Editing a minibinder against a HicA family toxin

The starting design is an 85-residue minibinder that lays two helices against its target, a type II toxin-antitoxin system HicA family toxin from Gammaproteobacteria.

Target sequence: MPTILLDQTNASLHTSKAAKRCEEVVKLLEGLGFQVRDGKCPGHKIYTHPGLPDFRSGSFNCEHGKNPQIKLAYISNILRVLSEHDSALRAYLER

Starting design: QSAEEQQEEKQVEFLSKVNDLMNDIIEELEKAGKSKKELKEFMKLAMKIADAYIDGDLQKAMKIYKKLVKKFDAKNLEKFKKLLQ

The two are predicted to dock like this:
Amino acid sequence: MPTILLDQTNASLHTSKAAKRCEEVVKLLEGLGFQVRDGKCPGHKIYTHPGLPDFRSGSFNCEHGKNPQIKLAYISNILRVLSEHDSALRAYLER
Amino acid sequence: QSAEEQQEEKQVEFLSKVNDLMNDIIEELEKAGKSKKELKEFMKLAMKIADAYIDGDLQKAMKIYKKLVKKFDAKNLEKFKKLLQ
Repeated sequence: MPTILLDQTNASLHTSKAAKRCEEVVKLLEGLGFQVRDGKCPGHKIYTHPGLPDFRSGSFNCEHGKNPQIKLAYISNILRVLSEHDSALRAYLER
Repeated sequence: QSAEEQQEEKQVEFLSKVNDLMNDIIEELEKAGKSKKELKEFMKLAMKIADAYIDGDLQKAMKIYKKLVKKFDAKNLEKFKKLLQ
């Protein structure tokens, strides 16, 4: 149940990177327990996680406009974060 | 490994390294007594540099970097410059 969510998020980000919108990525991260905040500049997002003591923060920029897109490199960087913290995320989600 | 995958790996490596450097520079600026507004301005410029880099526009990235170093002084800014080259 909890670790299925991590597996589903990884699969979604891998298979439909080009189709992802910023709001969708925010929701996926929040579903894994990340806290996502707006920066002061337009479209800047900062994410942290209370269950990942070795993770400081990550960030990405959303493009402009209504229902903005996110550049592929930011999604790939998010996938790297999920992979690097896989064990801690699974432990957090199973608690 | 395709040319697209190689470009993606370089972009991800850059984003990972620049995020770590931004955190280190923020710590340096905080120790130097910079305000919350100044720290947010630093982050704004740093993220614009990152966007320009992943767009492949190195001239724009360096132009913004030169603005950033006129406003802020930190030891790790030289490492940031090296990532753009």

On the binder's first helix, Glu8, Gln11, Val12, Leu15 and Ser16 meet a helical face of the target that includes Lys17, Ala73, Tyr74, Ser76, Asn77 and Arg80. The second helix sets Met47, Asp51, Ile54 and Asp55 along the target's His44, Asn61, Lys71, Ala73 and Tyr74. All structures and binding effects here, however plausible, are computed and not measured. Each mutant is built on, and compared with, the best design so far, called the template. Edits always refer to binder positions.

Val12Ile with Lys44Arg is predicted to diminish binding. Ile12 rests on the target's Ser76, Asn77 and Arg80, just as valine does, while Arg44 settles against the target's Cys41, which lysine only grazes. These contacts do not explain the decline, and neither edit can be singled out.

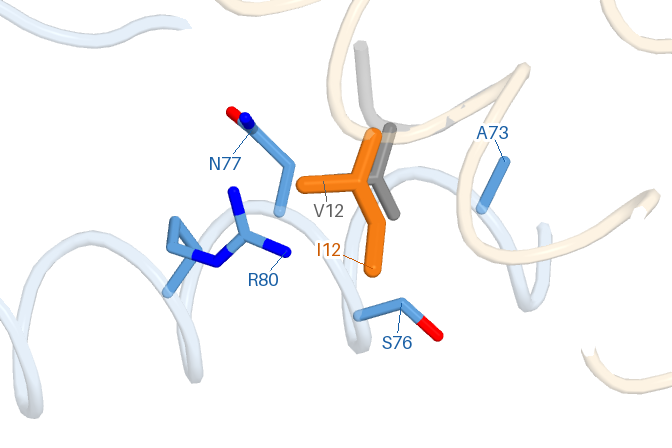
Val12Ile beside target Ser76, Asn77 and Arg80, with the old side chain gray, the new one orange and target residues blue. Each close-up shows one of several predicted models, with close polar atoms joined by dashes; the text goes by what most predictions agree on, which may be fewer bonds.

Asn23Leu with Met47Val is predicted to boost binding. On the first helix, Asn23 hardly reaches the target's Ser57, whereas leucine lies against the target's Arg56, whose long carbon stem can suit a nonpolar neighbor. On the second, the shorter Val47 keeps the target's His44 and trades Asn61 for Cys41. Either edit may be responsible, and both enter the template.

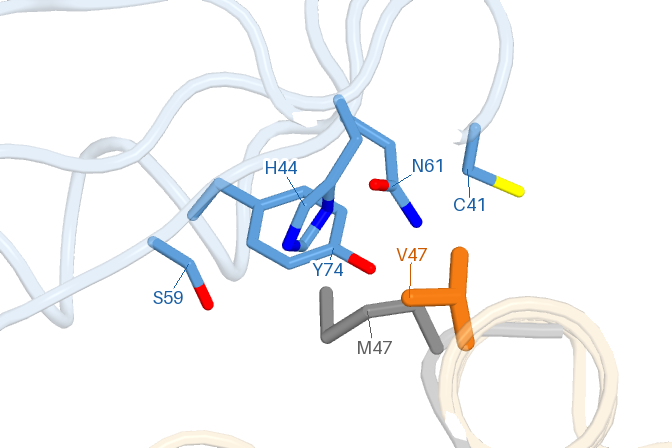
Met47Val near target Cys41, His44 and Asn61.

Lys44Glu ranks about level with the template and is not kept. Both side chains lean on the target's Cys41, so reversing the charge seems to matter little here.

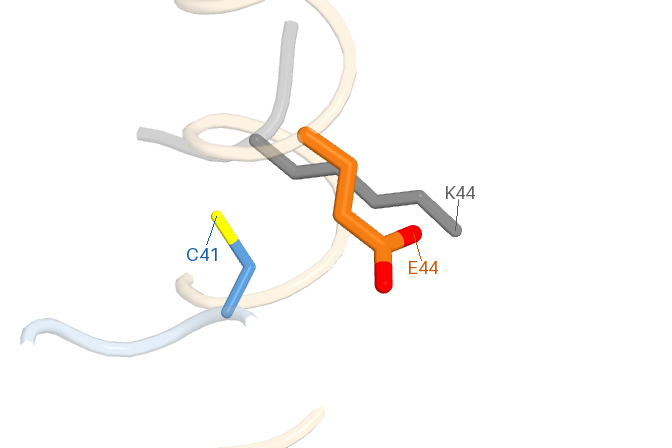
Lys44Glu next to target Cys41.

Ser16Trp with Ala50Trp is expected to reduce affinity. Trp16 extends serine's contact with the target's Arg80 to Val81 and Glu84, and Trp50 meets the target's His44, where alanine only skims Tyr74. Other contacts form too, but binder Glu27 loses its salt bridge to target Arg56, and binder Val12 leaves target Arg80. The bulky rings may shift how the helices sit, so touching more of the target need not help.

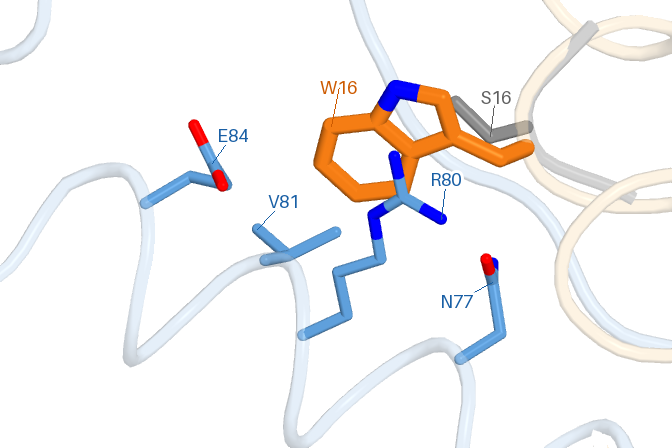
Ser16Trp with target Arg80, Val81 and Glu84.

Leu15Phe is predicted to impair binding severely. In the template, the leucine nestles among the target's Ala73, Tyr74 and Asn77, while the mutant yields no reliable model of the complex. A larger, rigid ring probably does not fit this spot.

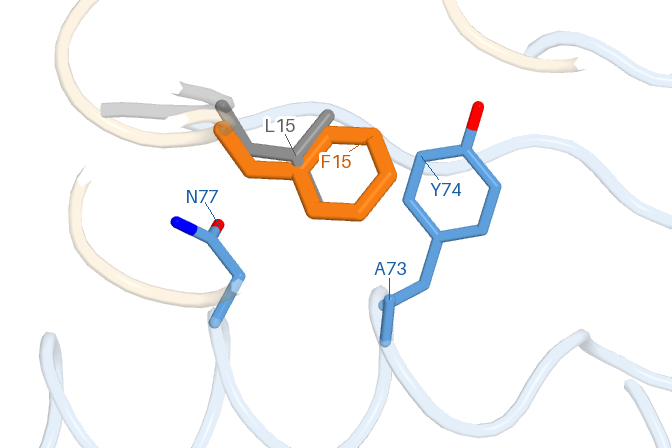
Leu15Phe at target Ala73, Tyr74 and Asn77.

Lys44Val leaves predicted binding essentially unchanged, and the template stands. Valine keeps the contact with the target's Cys41, which apparently needs neither a long side chain nor a charge.

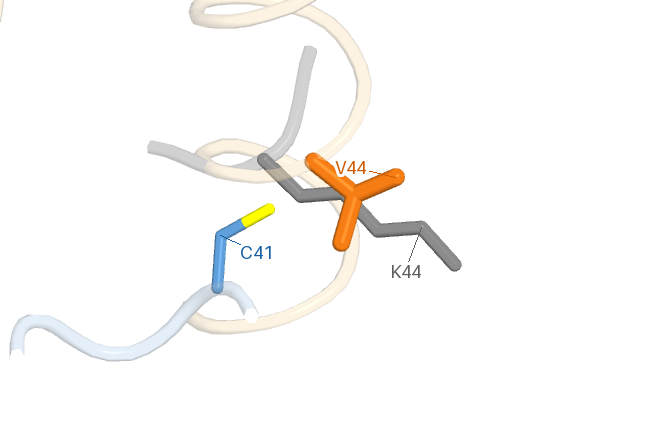
Lys44Val beside target Cys41.

Ala50Thr is expected to enhance affinity, and it joins the template. Like alanine, threonine only brushes the target's Tyr74, so the local contact offers no explanation. Elsewhere, binder Asn19 gains a hydrogen bond to target Ser57, and binder Ile26 and Leu39 close on the target's loop residue Lys40. The binder's own Lys40 loosens from that residue, and its Ser16 from target Arg80. The benefit may come from a small adjustment in how the helices sit.

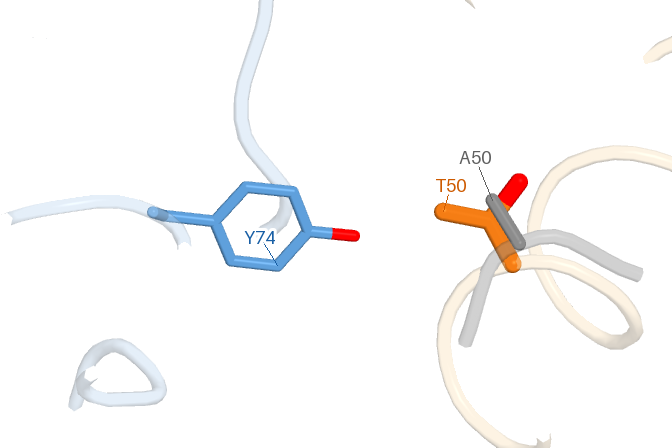
Ala50Thr near target Tyr74.

For Glu8Asn, the predicted effect is negative. The glutamate forms a salt bridge with the target's Lys17 and both packs against and hydrogen-bonds to its Ser76. The shorter, neutral asparagine retains only the hydrogen bond, and binder Asp51 also slips off target Lys71. Losing the charge pair is a likely cost.

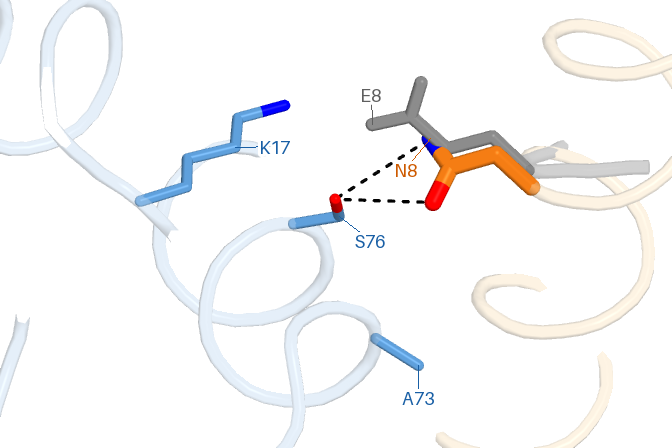
Glu8Asn with target Lys17 and Ser76.

Glu8Asn combined with Asp55Gln ranks lower than the template. Asn8 again lacks the bridge to the target's Lys17, although it now touches Leu72. Gln55 scarcely reaches the target's Lys71, with which aspartate forms a salt bridge. Since Glu8Asn is unfavorable alone, the contribution of Asp55Gln remains uncertain.

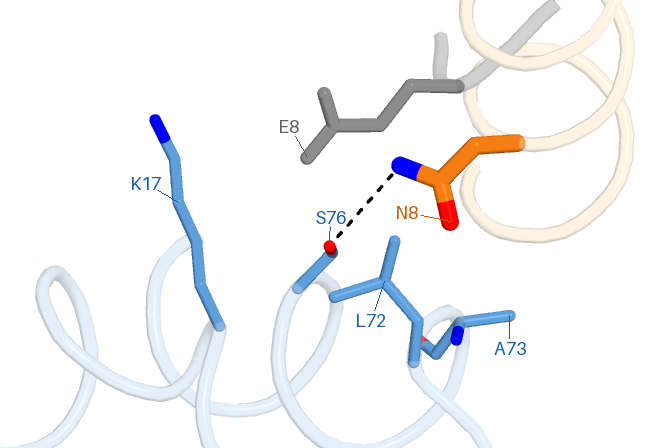
Glu8Asn among target Lys17, Leu72 and Ser76.

Asp51Ser has a roughly neutral predicted effect and is not adopted. On the second helix, the aspartate hydrogen-bonds to the target's Asn61 and Tyr74 and lies against its Lys71, whereas serine makes only glancing contact with Asn61 and Tyr74. One possible reading is that these hydrogen bonds barely repay the cost of drawing a charged group away from water.

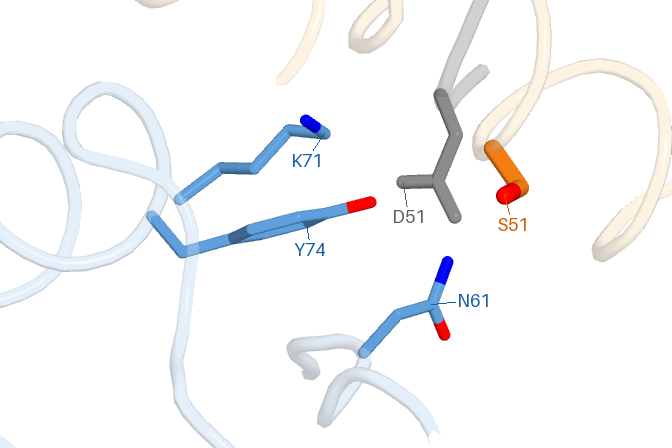
Asp51Ser facing target Asn61, Lys71 and Tyr74.

Leu23Val with Lys40Arg is predicted to improve binding. Valine preserves leucine's contact with the target's Arg56. The binder's Lys40 only grazes the target's Lys40, while arginine, with its broad, flat tip, lies against Cys41 and Pro42 in the same target loop. That new packing is a plausible source of the gain, but the edits are not tested separately. Both carry forward.

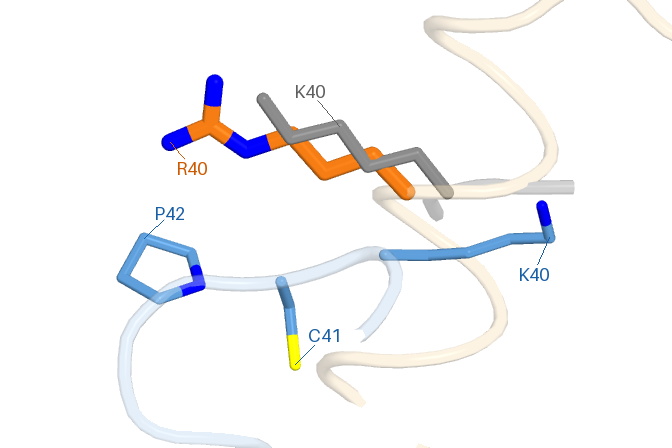
Lys40Arg at the target loop of Lys40, Cys41 and Pro42.

Lys44Glu, applied to this updated template, makes no appreciable difference to expected affinity and is set aside. Glutamate still rests on the target's Cys41, so the position appears indifferent to charge even with Arg40 a helical turn away.

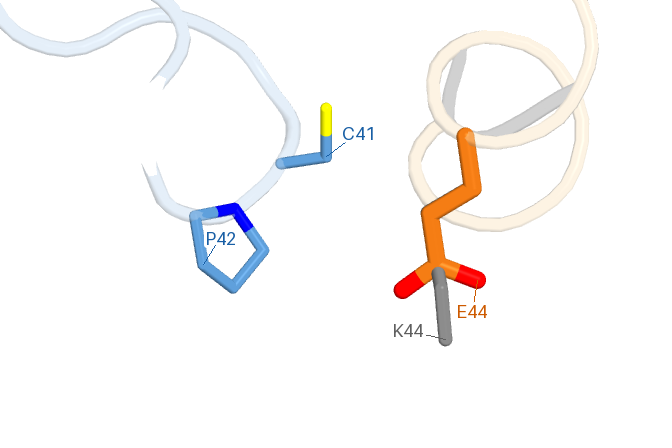
Lys44Glu near target Cys41 and Pro42.

Val23Pro with Ile54Lys is predicted to diminish binding sharply. No trustworthy pose emerges to compare with the template, where Val23 meets the target's Arg56 and Ile54 sits against its Lys71, Ala73 and Tyr74. Proline tends to break a helix, and lysine would bring a positive charge into a largely nonpolar contact beside target Lys71. Either could account for the result.

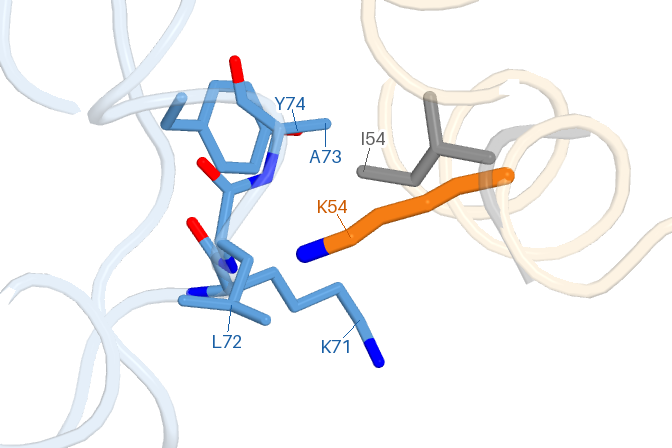
Ile54Lys laid onto the template's pose, with target Lys71, Ala73 and Tyr74.

Val47Gln is expected to reduce affinity. In this template, valine packs against the target's His44 and Asn61. Glutamine adds hydrogen bonds to both and reaches Cys41, but binder Glu30 loses its salt bridge to target Lys40, and binder Met43 parts from target Cys41. A longer, polar side chain may disturb the fit against this loop by more than its hydrogen bonds repay.

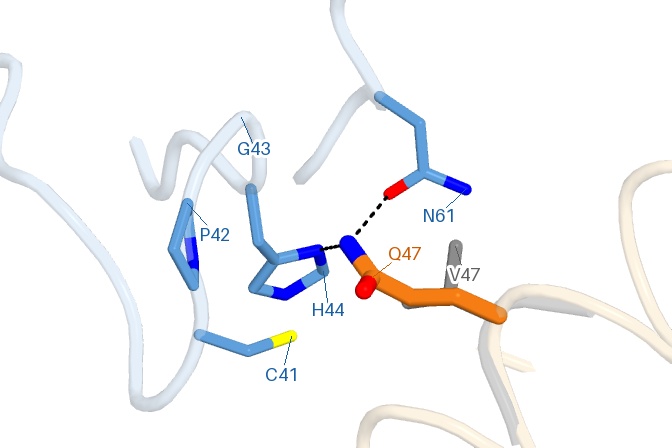
Val47Gln among target Cys41, His44 and Asn61.

Val12Trp with Lys44Phe ranks far lower. Trp12 keeps the target's Asn77 and Arg80 and adds a backbone hydrogen bond with Asn77, but gives up valine's contact with Ser76. Phe44 hardly meets the target's Cys41, on which lysine rests. Because position 44 tolerates glutamate and valine, crowding at position 12 is the likelier cause, though phenylalanine is never tested alone.

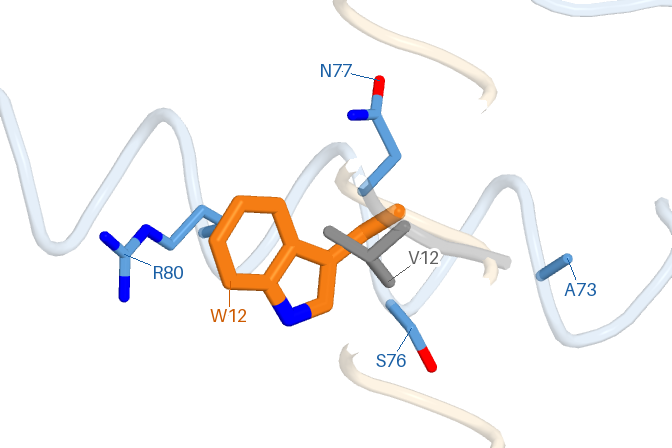
Val12Trp against target Ser76, Asn77 and Arg80.

Asp55Glu is predicted to bind about as well as the template, which stays as it is. Glutamate keeps the salt bridge to the target's Lys71 and adds some packing against it. A flexible lysine can presumably accommodate either length of acid.

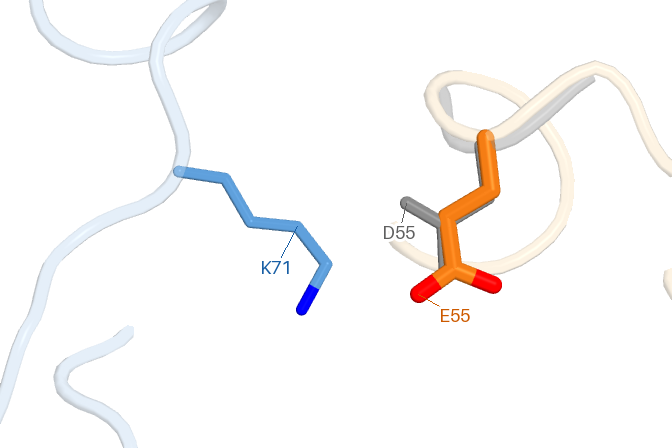
Asp55Glu paired with target Lys71.

The best design overall carries Asn23Val, Lys40Arg, Met47Val and Ala50Thr. It ranks far higher than the starting design, and its interface is modelled with confidence.

Final design: QSAEEQQEEKQVEFLSKVNDLMVDIIEELEKAGKSKKELREFMKLAVKITDAYIDGDLQKAMKIYKKLVKKFDAKNLEKFKKLLQ

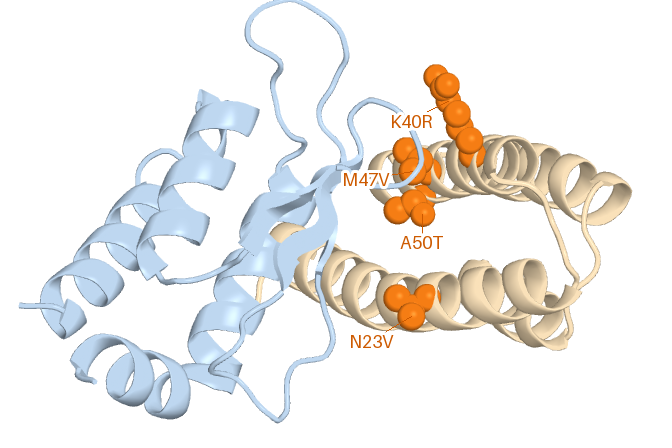
The whole final complex, with the target pale blue, the binder pale orange and side chains that differ from the start as orange spheres.

The predictions favor a binder that covers the target's helical face from Ala73 to Arg80 with modestly sized aliphatic side chains: Val12, Leu15 and Ile54. The evidence is most direct for Leu15, since the other two are only changed in paired edits. Around that patch, binder acids meet target lysines. Glu8 pairs with Lys17 and is preferred over asparagine, while aspartate or glutamate serves at position 55 opposite Lys71.

Along the target's strands and loops, the favored binder has a small nonpolar residue at 23 against Arg56, arginine at 40 against Cys41 and Pro42, valine at 47 against His44, and threonine at 50. In the final model, binder Asn19 also hydrogen-bonds to target Ser57 and Ser59, and binder Asp24 and Glu30 pair with target Arg56 and Lys40, though these positions are never edited. Position 44 accepts lysine, glutamate or valine, and position 51 accepts serine.

The predictions argue against phenylalanine at 15, asparagine at 8 and glutamine at 47. Less specifically, because the edits come in pairs, they discourage tryptophan at 12, 16 or 50, proline at 23 and lysine at 54. On this surface, they favor side chains that fit without displacing neighboring contacts over those that simply add bulk or hydrogen bonds.